The target is a DUF3168 domain-containing protein, possibly just one domain of it.

Target sequence: MASAEYELQVAIVSRLKADSTLAALIGARVYDQPPTPVTYPYFTIGEAQTIRDDATCVSGGKVYLTMHAWSQAVGFPEVKRIAEAVVESLHLAPLALPTNRLVSIMHRQTRTFRDADGLTSHAVIDFVASTHKPLA

Starting binder: DNLQEVKITIDVYKPGETPDFEPLEDTDITLIVTLKQLPEYIRYELPEYIKENYLEYYRGKPIKIIIRITLPSGKVFVFVFEFPNN

Structure prediction before any mutation:
Amino acid sequence: MASAEYELQVAIVSRLKADSTLAALIGARVYDQPPTPVTYPYFTIGEAQTIRDDATCVSGGKVYLTMHAWSQAVGFPEVKRIAEAVVESLHLAPLALPTNRLVSIMHRQTRTFRDADGLTSHAVIDFVASTHKPLA
Amino acid sequence: DNLQEVKITIDVYKPGETPDFEPLEDTDITLIVTLKQLPEYIRYELPEYIKENYLEYYRGKPIKIIIRITLPSGKVFVFVFEFPNN
């Protein structure tokens, strides 16, 4: 059975790769598993966690999604532009899923910091999606 | 009760740094609440968020935190805290 988590990740990757603002910043470098070596800047779909929220007549849940952007430009501006483009693309986006139904996807927070190497800026971008399972 | 989208920005600096400096980190939160719920969040949830994500993370390092809360109207509330954070 295809999970809401899996369908969301596929839909999110497809939408982000089609986004012209994001493509101008990172090209097609939207990864699940980045290559080694990787070209900066790039973006990854990170962890996803599903918490069930079953109602009497509706089965579904909340999927918590963590995504990452990485930049080696000076300071935070590039990685923040990437994060903002991702948020613009996904916040309240009407993603079509193959079997599950997306009720909503909403931005939660973006945390931006310098990695320990002092050269890499890293944004951690959190969303929450509410989904319903398909009817039988 | 109308749900509103409230933006919260949290910037962490070394003590004595001004906003002209790049912060050690920043956080942008999208909060969906009624305006009646917002004071409860600020009073009870935001301090715990700061403790868990910044004070514990930067343990042993003094920090300065600037918080900006932007209402849907565009009105901005700014709070500045300095912590010895031993």
């Amino acid at each position: 059975m295809a999970s809401a988590e899996y369908e969301l990740q596929v839909a999110i990757v497809s939408r982000l790769k089609a986004d012209s603002t994001l493509a101008a910043l990172i090209g097609a470098r939207v990864y699940d598993q980045p290559p080694t070596p990787v070209t900066y800047p790039y973006f990854t779909i990170g962890e996803a966690q599903t918490i069930r929220d079953d109602a009497t007549c509706v089965s579904g849940g909340k999927v918590y999604l963590t995504m990452h952007a990485w930049s080696q430009a000076v300071g935070f501006p590039e990685v923040k532009r990437i994060a903002e483009a991702v948020v613009e693309s996904l916040h309240l986006a009407p993603l079509a899923l193959p079997t599950n139904r997306l009720v909503s996807i909403m931005h939660r927070q973006t945390r931006t910091f310098r990695d320990a190497d002092g050269l890499t800026s890293h944004a951690v971008i959190d969303f929450v999606a509410s989904t319903h399972k398909p009817l039988a | 009760d109308n749900l509103q989208e409230v933006k919260i920005t949290i910037d962490v600096y070394k003590p004595g740094e001004t906003p002209d400096f790049e912060p050690l980190e920043d956080t942008d939160i999208t909060l969906i609440v009624t305006l009646k719920q917002l004071p409860e969040y600020i009073r009870y949830e935001l301090p715990e968020y700061i403790k868990e994500n910044y004070l514990e993370y930067y343990r042993g390092k003094p920090i300065k935190i600037i918080i900006r809360i932007t209402l849907p109207s565009g009105k901005v509330f700014v709070f500045v805290f300095e912590f010895p954070n031993n």

All structures and outcomes here are computed predictions, untested by experiment.

The first trial makes D28N/Y54D in the starting binder, which is the template (the best design so far). In the binder's second strand, D28 forms a salt bridge with target K80 and a backbone hydrogen bond with target T110, while Y54, in the helix, grazes target R111. Carrying D28N/Y54D, the binder is predicted to attach far less firmly. No reliable binding pose emerges. Losing the charge opposite K80 may matter, but the two replacements can't be separated.

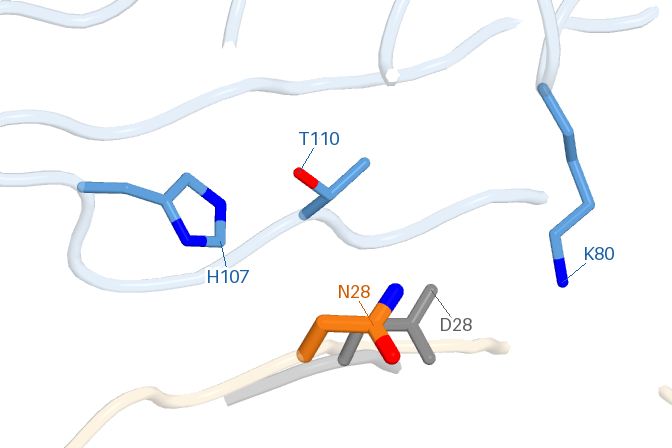
D28N laid onto the template's pose near target K80, H107 and T110, with old side chains gray, new ones orange and target residues blue. The close-ups each come from a single predicted structure, whose polar contacts are dashed; the text goes by what most predictions agree on, which may be fewer bonds.

Q37E replaces a helix residue that has no steady target contact. Following Q37E, the binder is expected to bind much less tightly. Its placement becomes uncertain, which the contacts don't explain.

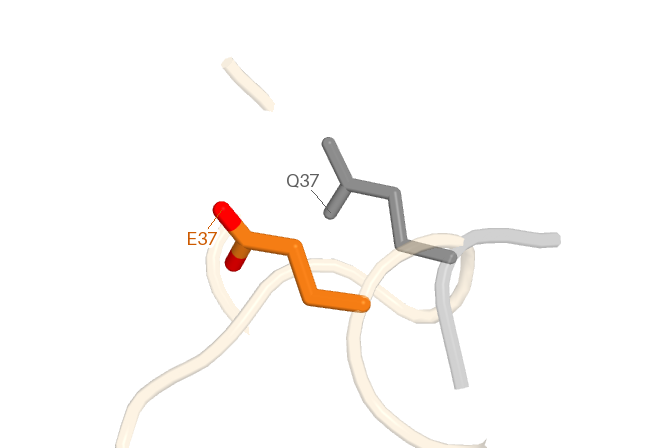
Q37E, with no target residue close enough to draw.

D28Y changes only the aspartate that pairs with target K80. It seems from the modelling that this variant binds far less strongly than the template. It has no dependable pose. Tyrosine can't form the salt bridge and apparently offers nothing to compensate in this template.

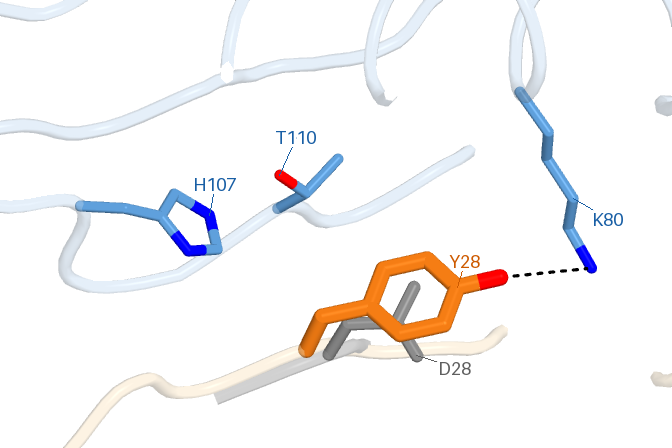
D28Y with target K80, H107 and T110.

Here I29E/Y57F is examined. Binder I29, in the second strand, lightly touches target R108 and Q109, and loop residue Y57 brushes target R111. Predicted binding is greatly diminished, and the binder's position is unresolved. A charge in place of isoleucine could unsettle the strand, though Y57F may also contribute.

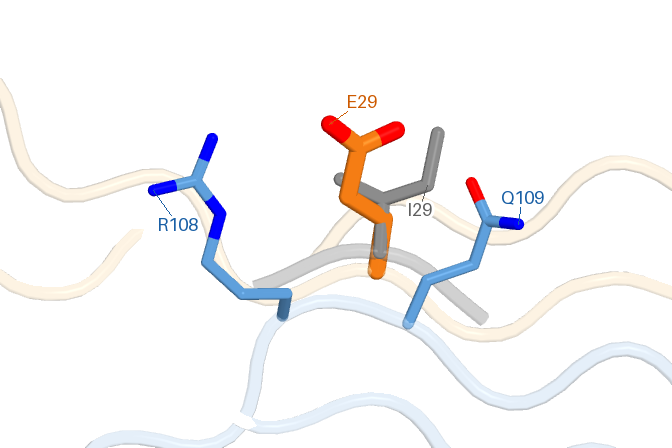
I29E with target R108 and Q109.

E22K/E25A replaces two binder glutamates. E22, in a loop, rests against target G75 and F76, hydrogen bonds to the F76 backbone and forms a salt bridge with R114. E25, in the second strand, pairs with target R111 and lies against F113. The variant probably binds much worse. No convincing pose is found, plausibly because two arginines lose their acidic partners at once.

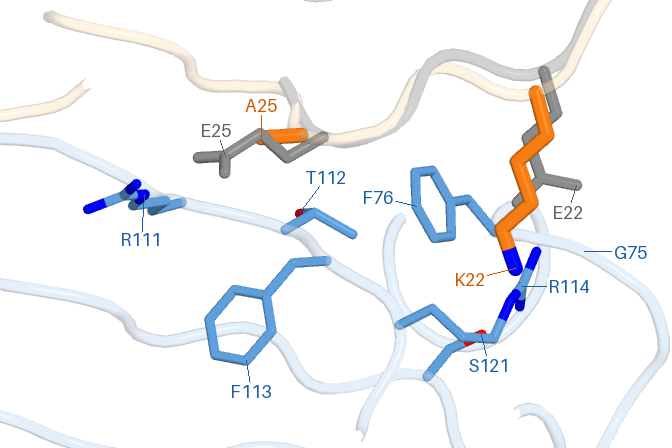
E22K/E25A laid onto the template's pose, with target G75, F76, R111, F113 and R114.

E25R/D28W replaces the binder's partners for target R111 and K80. Carrying both, the binder is predicted to attach less firmly. It does keep a pose, with R25 just reaching target T112 and F113. W28 retains the backbone bond to T110 and lies against target E84, V87, H107 and T110. Binder T27 gains contact with R111, while binder N53 loses its backbone hydrogen bond to that arginine. Tryptophan evidently fits, but its contacts probably don't make up for two lost salt bridges.

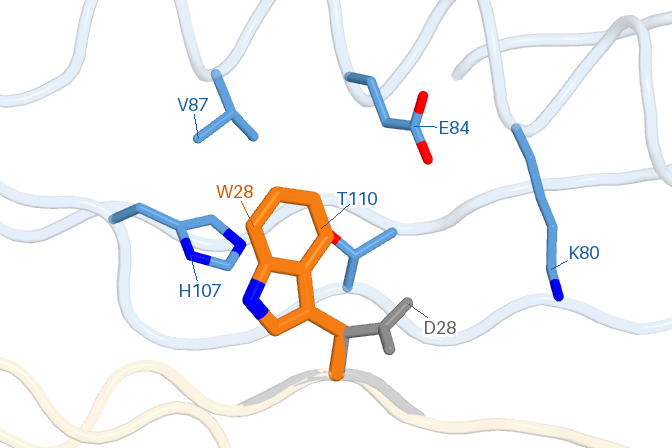
D28W with target K80, E84, V87, H107 and T110.

E22R alone reverses the charge of the loop residue that touches target G75, F76 and R114. Following it, the binder is expected to bind far less tightly. The pose becomes unreliable, likely because the salt bridge is gone and a positive charge would now face R114.

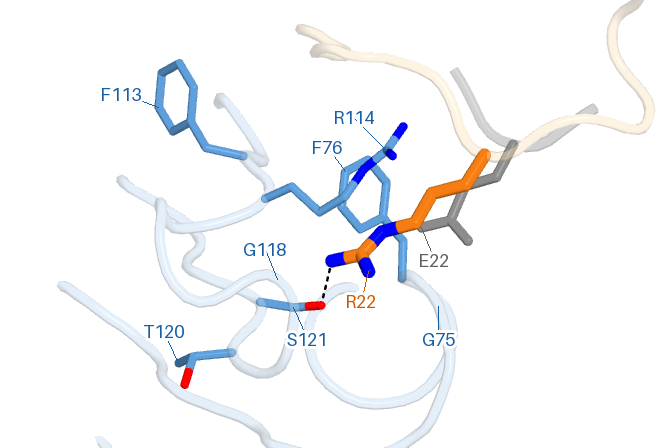
E22R with nearby target residues, including G75, F76 and R114.

E22T gives that same partner of R114 a short, neutral side chain. It seems from the prediction that this variant binds much less strongly than the template. Again no pose is well defined. Repulsion therefore can't be the whole story at 22, where glutamate's charge and reach both probably help.

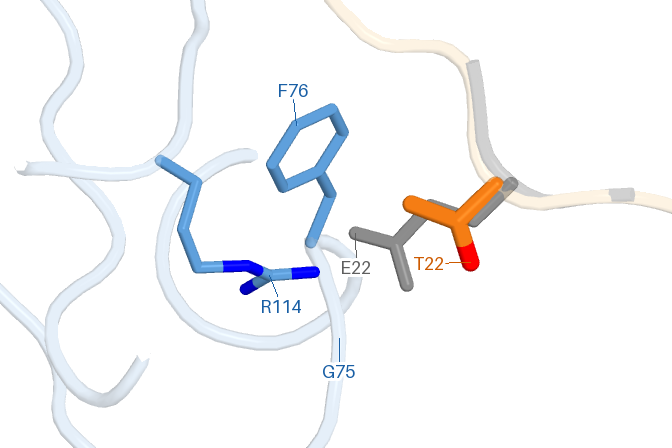
E22T laid onto the template's pose, with target G75, F76 and R114.

Here E5P/D28A is examined. Binder E5, in the first strand, hydrogen bonds to target H91, and D28 pairs with K80. Computed binding is sharply diminished, with no trustworthy placement. Neither new side chain can make those bonds, and proline tends to disrupt strands, so either replacement could be responsible.

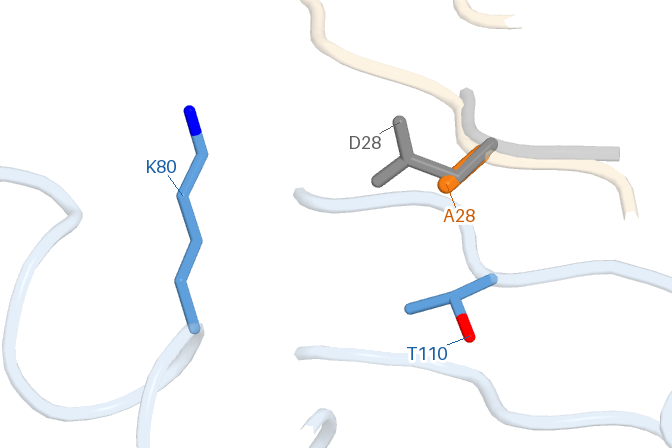
D28A with target K80 and T110.

D28Q puts a longer, neutral amide in place of the acid facing target K80. The variant probably binds far worse. It settles into no clear pose, suggesting that polarity alone can't stand in for the salt bridge in this template.

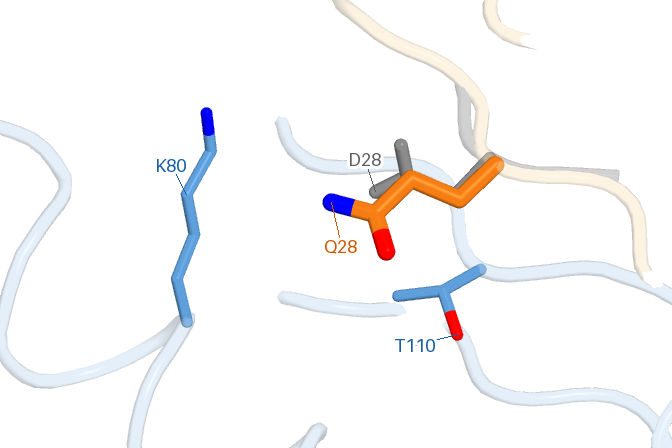
D28Q with target K80 and T110.

E22A/D28A trims the binder's partners for target R114 and K80 to methyl groups. Carrying these, the binder is predicted to attach much less firmly. The arrangement of the complex is uncertain, consistent with the earlier single replacements at both positions.

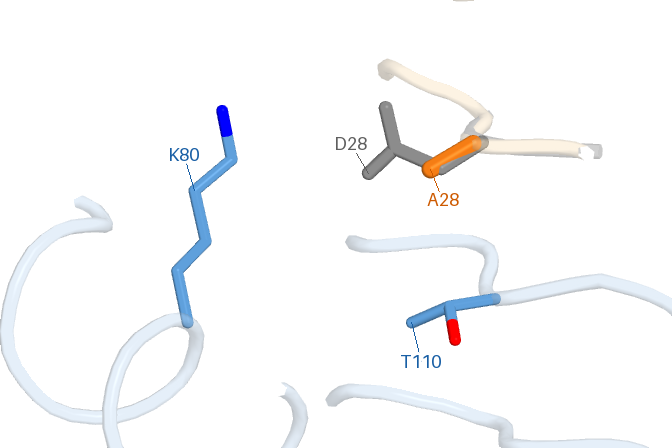
D28A with target K80 and T110.

D26E lengthens a second-strand residue that forms a salt bridge with target K80 and a backbone hydrogen bond with T112. Following D26E, the binder is expected to bind more tightly. E26 keeps both interactions, while binder D28 gives up its own bridge to K80. The extra methylene may let E26 engage the lysine well enough by itself. This variant becomes the template.

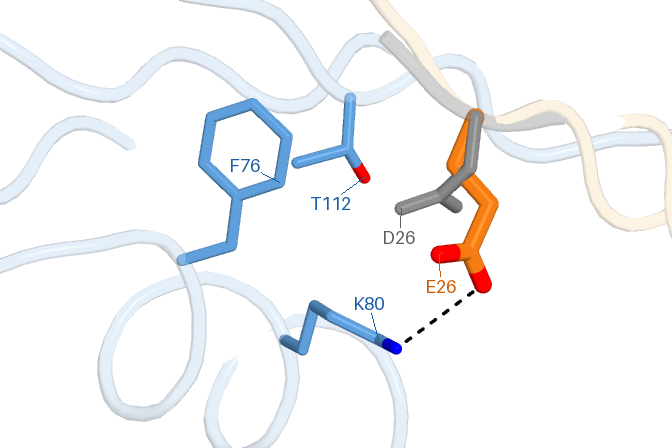
D26E with target F76, K80 and T112.

F21D/Y57R changes two binder loop residues, neither in steady contact with the target in this template. It seems from the modelling that the variant binds more strongly. D21 makes no lasting contact either, while R57 lies against target R111 despite their like charges. Arginines can stack, but the contacts don't clearly explain the gain, and neither replacement can be credited alone. Both join the template.

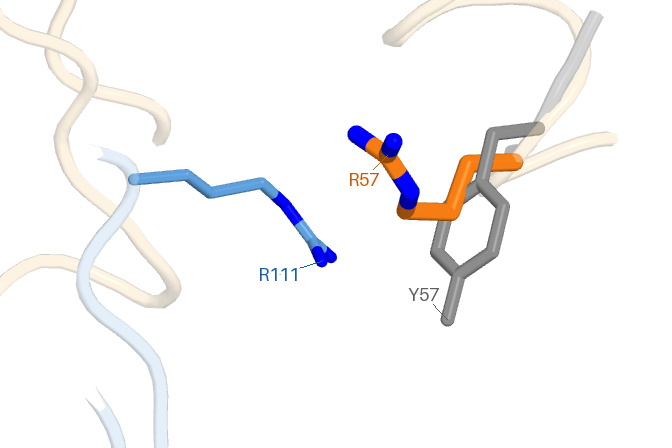
Y57R with target R111.

Here E5F/E22K is examined. Binder E5 now rests against target H91 as well as hydrogen bonding to it, and E22 still meets G75, F76 and R114. Predicted binding is greatly diminished, leaving no credible pose. That fits every other replacement of E22, so it says little about phenylalanine at 5.

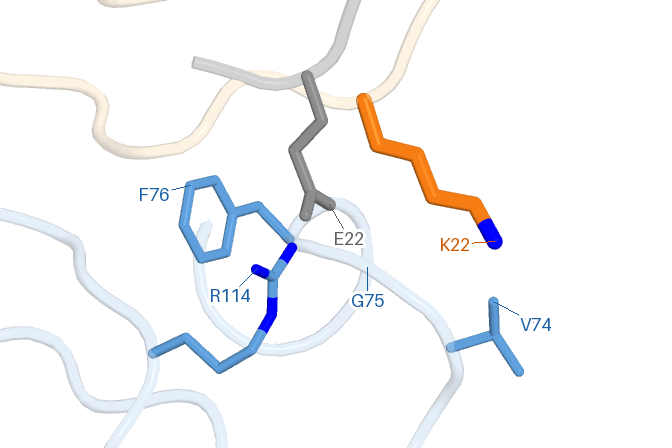
E22K with target V74, G75, F76 and R114.

K75R replaces a residue in the binder's fourth strand that has no steady target contact. The variant probably binds about equally well. Arginine doesn't engage the target either and preserves the charge, which likely accounts for the indifference. The template keeps lysine.

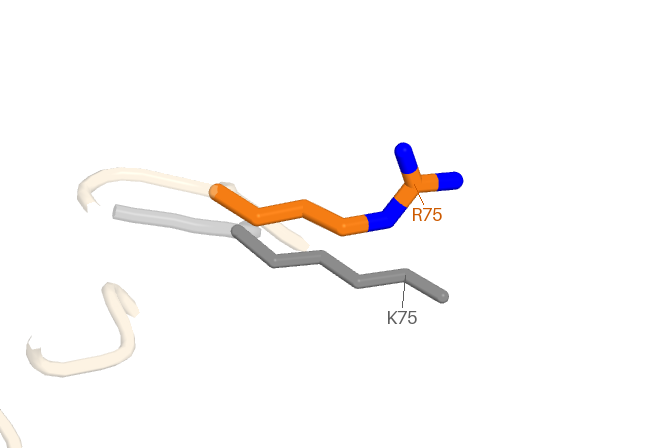
K75R, with no target residue close enough to draw.

E25K/I32A alters the second strand, where E25 meets target R111 and F113 and I32 grazes target M106. Carrying the pair, the binder is predicted to attach far less firmly. Its pose can't be pinned down. Lysine opposite R111 is a plausible cause, though the smaller side chain at 32 could contribute.

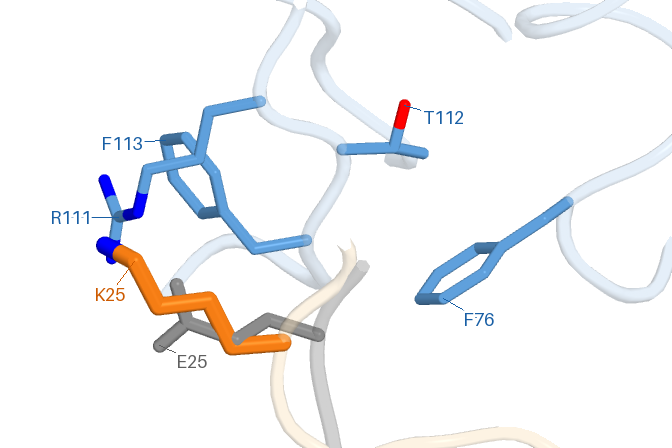
E25K laid onto the template's pose, with target F76, R111, T112 and F113.

T9I/D28L introduces two hydrophobic residues. Binder T9, in the first strand, has no steady target contact, and D28 now has only its backbone bond to target T110. Following T9I/D28L, the binder is expected to bind more tightly. L28 keeps that bond and nestles against target H107, while I9 makes no steady contact. With E26 serving K80, position 28 may be free to trade charge for a nonpolar contact, which would reconcile this with the earlier losses there. Leucine wasn't tried in the starting binder, however, and I9 could help by stabilizing its strand. Both replacements are kept.

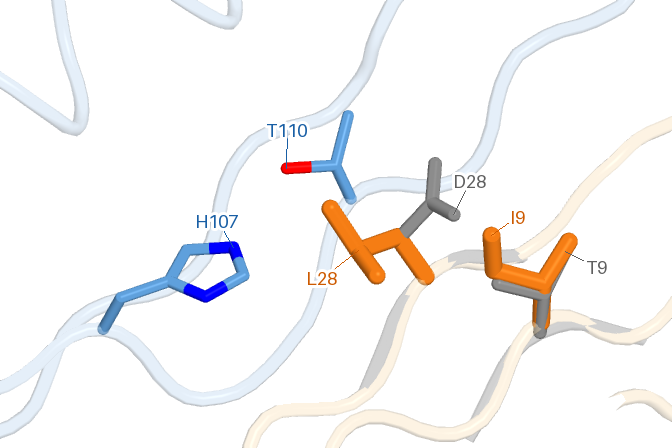
D28L/T9I with target H107 and T110.

The best design overall carries T9I/F21D/D26E/D28L/Y57R. It is predicted to bind far better than the starting binder, with a confidently modelled interface.

Final binder: DNLQEVKIIIDVYKPGETPDDEPLEETLITLIVTLKQLPEYIRYELPEYIKENYLERYRGKPIKIIIRITLPSGKVFVFVFEFPNN

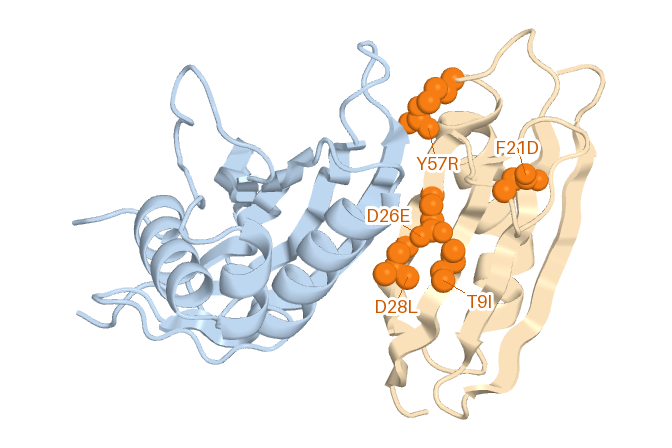
The whole final complex, with the target pale blue, the binder pale orange and side chains that differ from the start as orange spheres.

For this target, the predictions favor a binder strand paired edge to edge with a target strand, with the backbones of binder 26, 28 and 30 bonding to target T112, T110 and R108. They also favor glutamates facing the nearby positive charges: binder E22 for R114, E25 for R111 and E26 for K80. The evidence at 22 and 26 includes single replacements, whereas 25 was only changed alongside other positions.

With E26 present, leucine at 28 appears to suit target H107. The remaining modelled contacts, none tested in isolation, are binder E5 with H91, P23 with F76, T30 with H107, I32 with M106, Y49 with Q109 and R57 with R111.

The predictions argue against neutral or positive residues at 22 and 25, and against removing the acid at 28 while 26 is still aspartate. They also discourage assuming that positions without target contacts are free to change, since Q37E alone causes a large predicted loss of binding.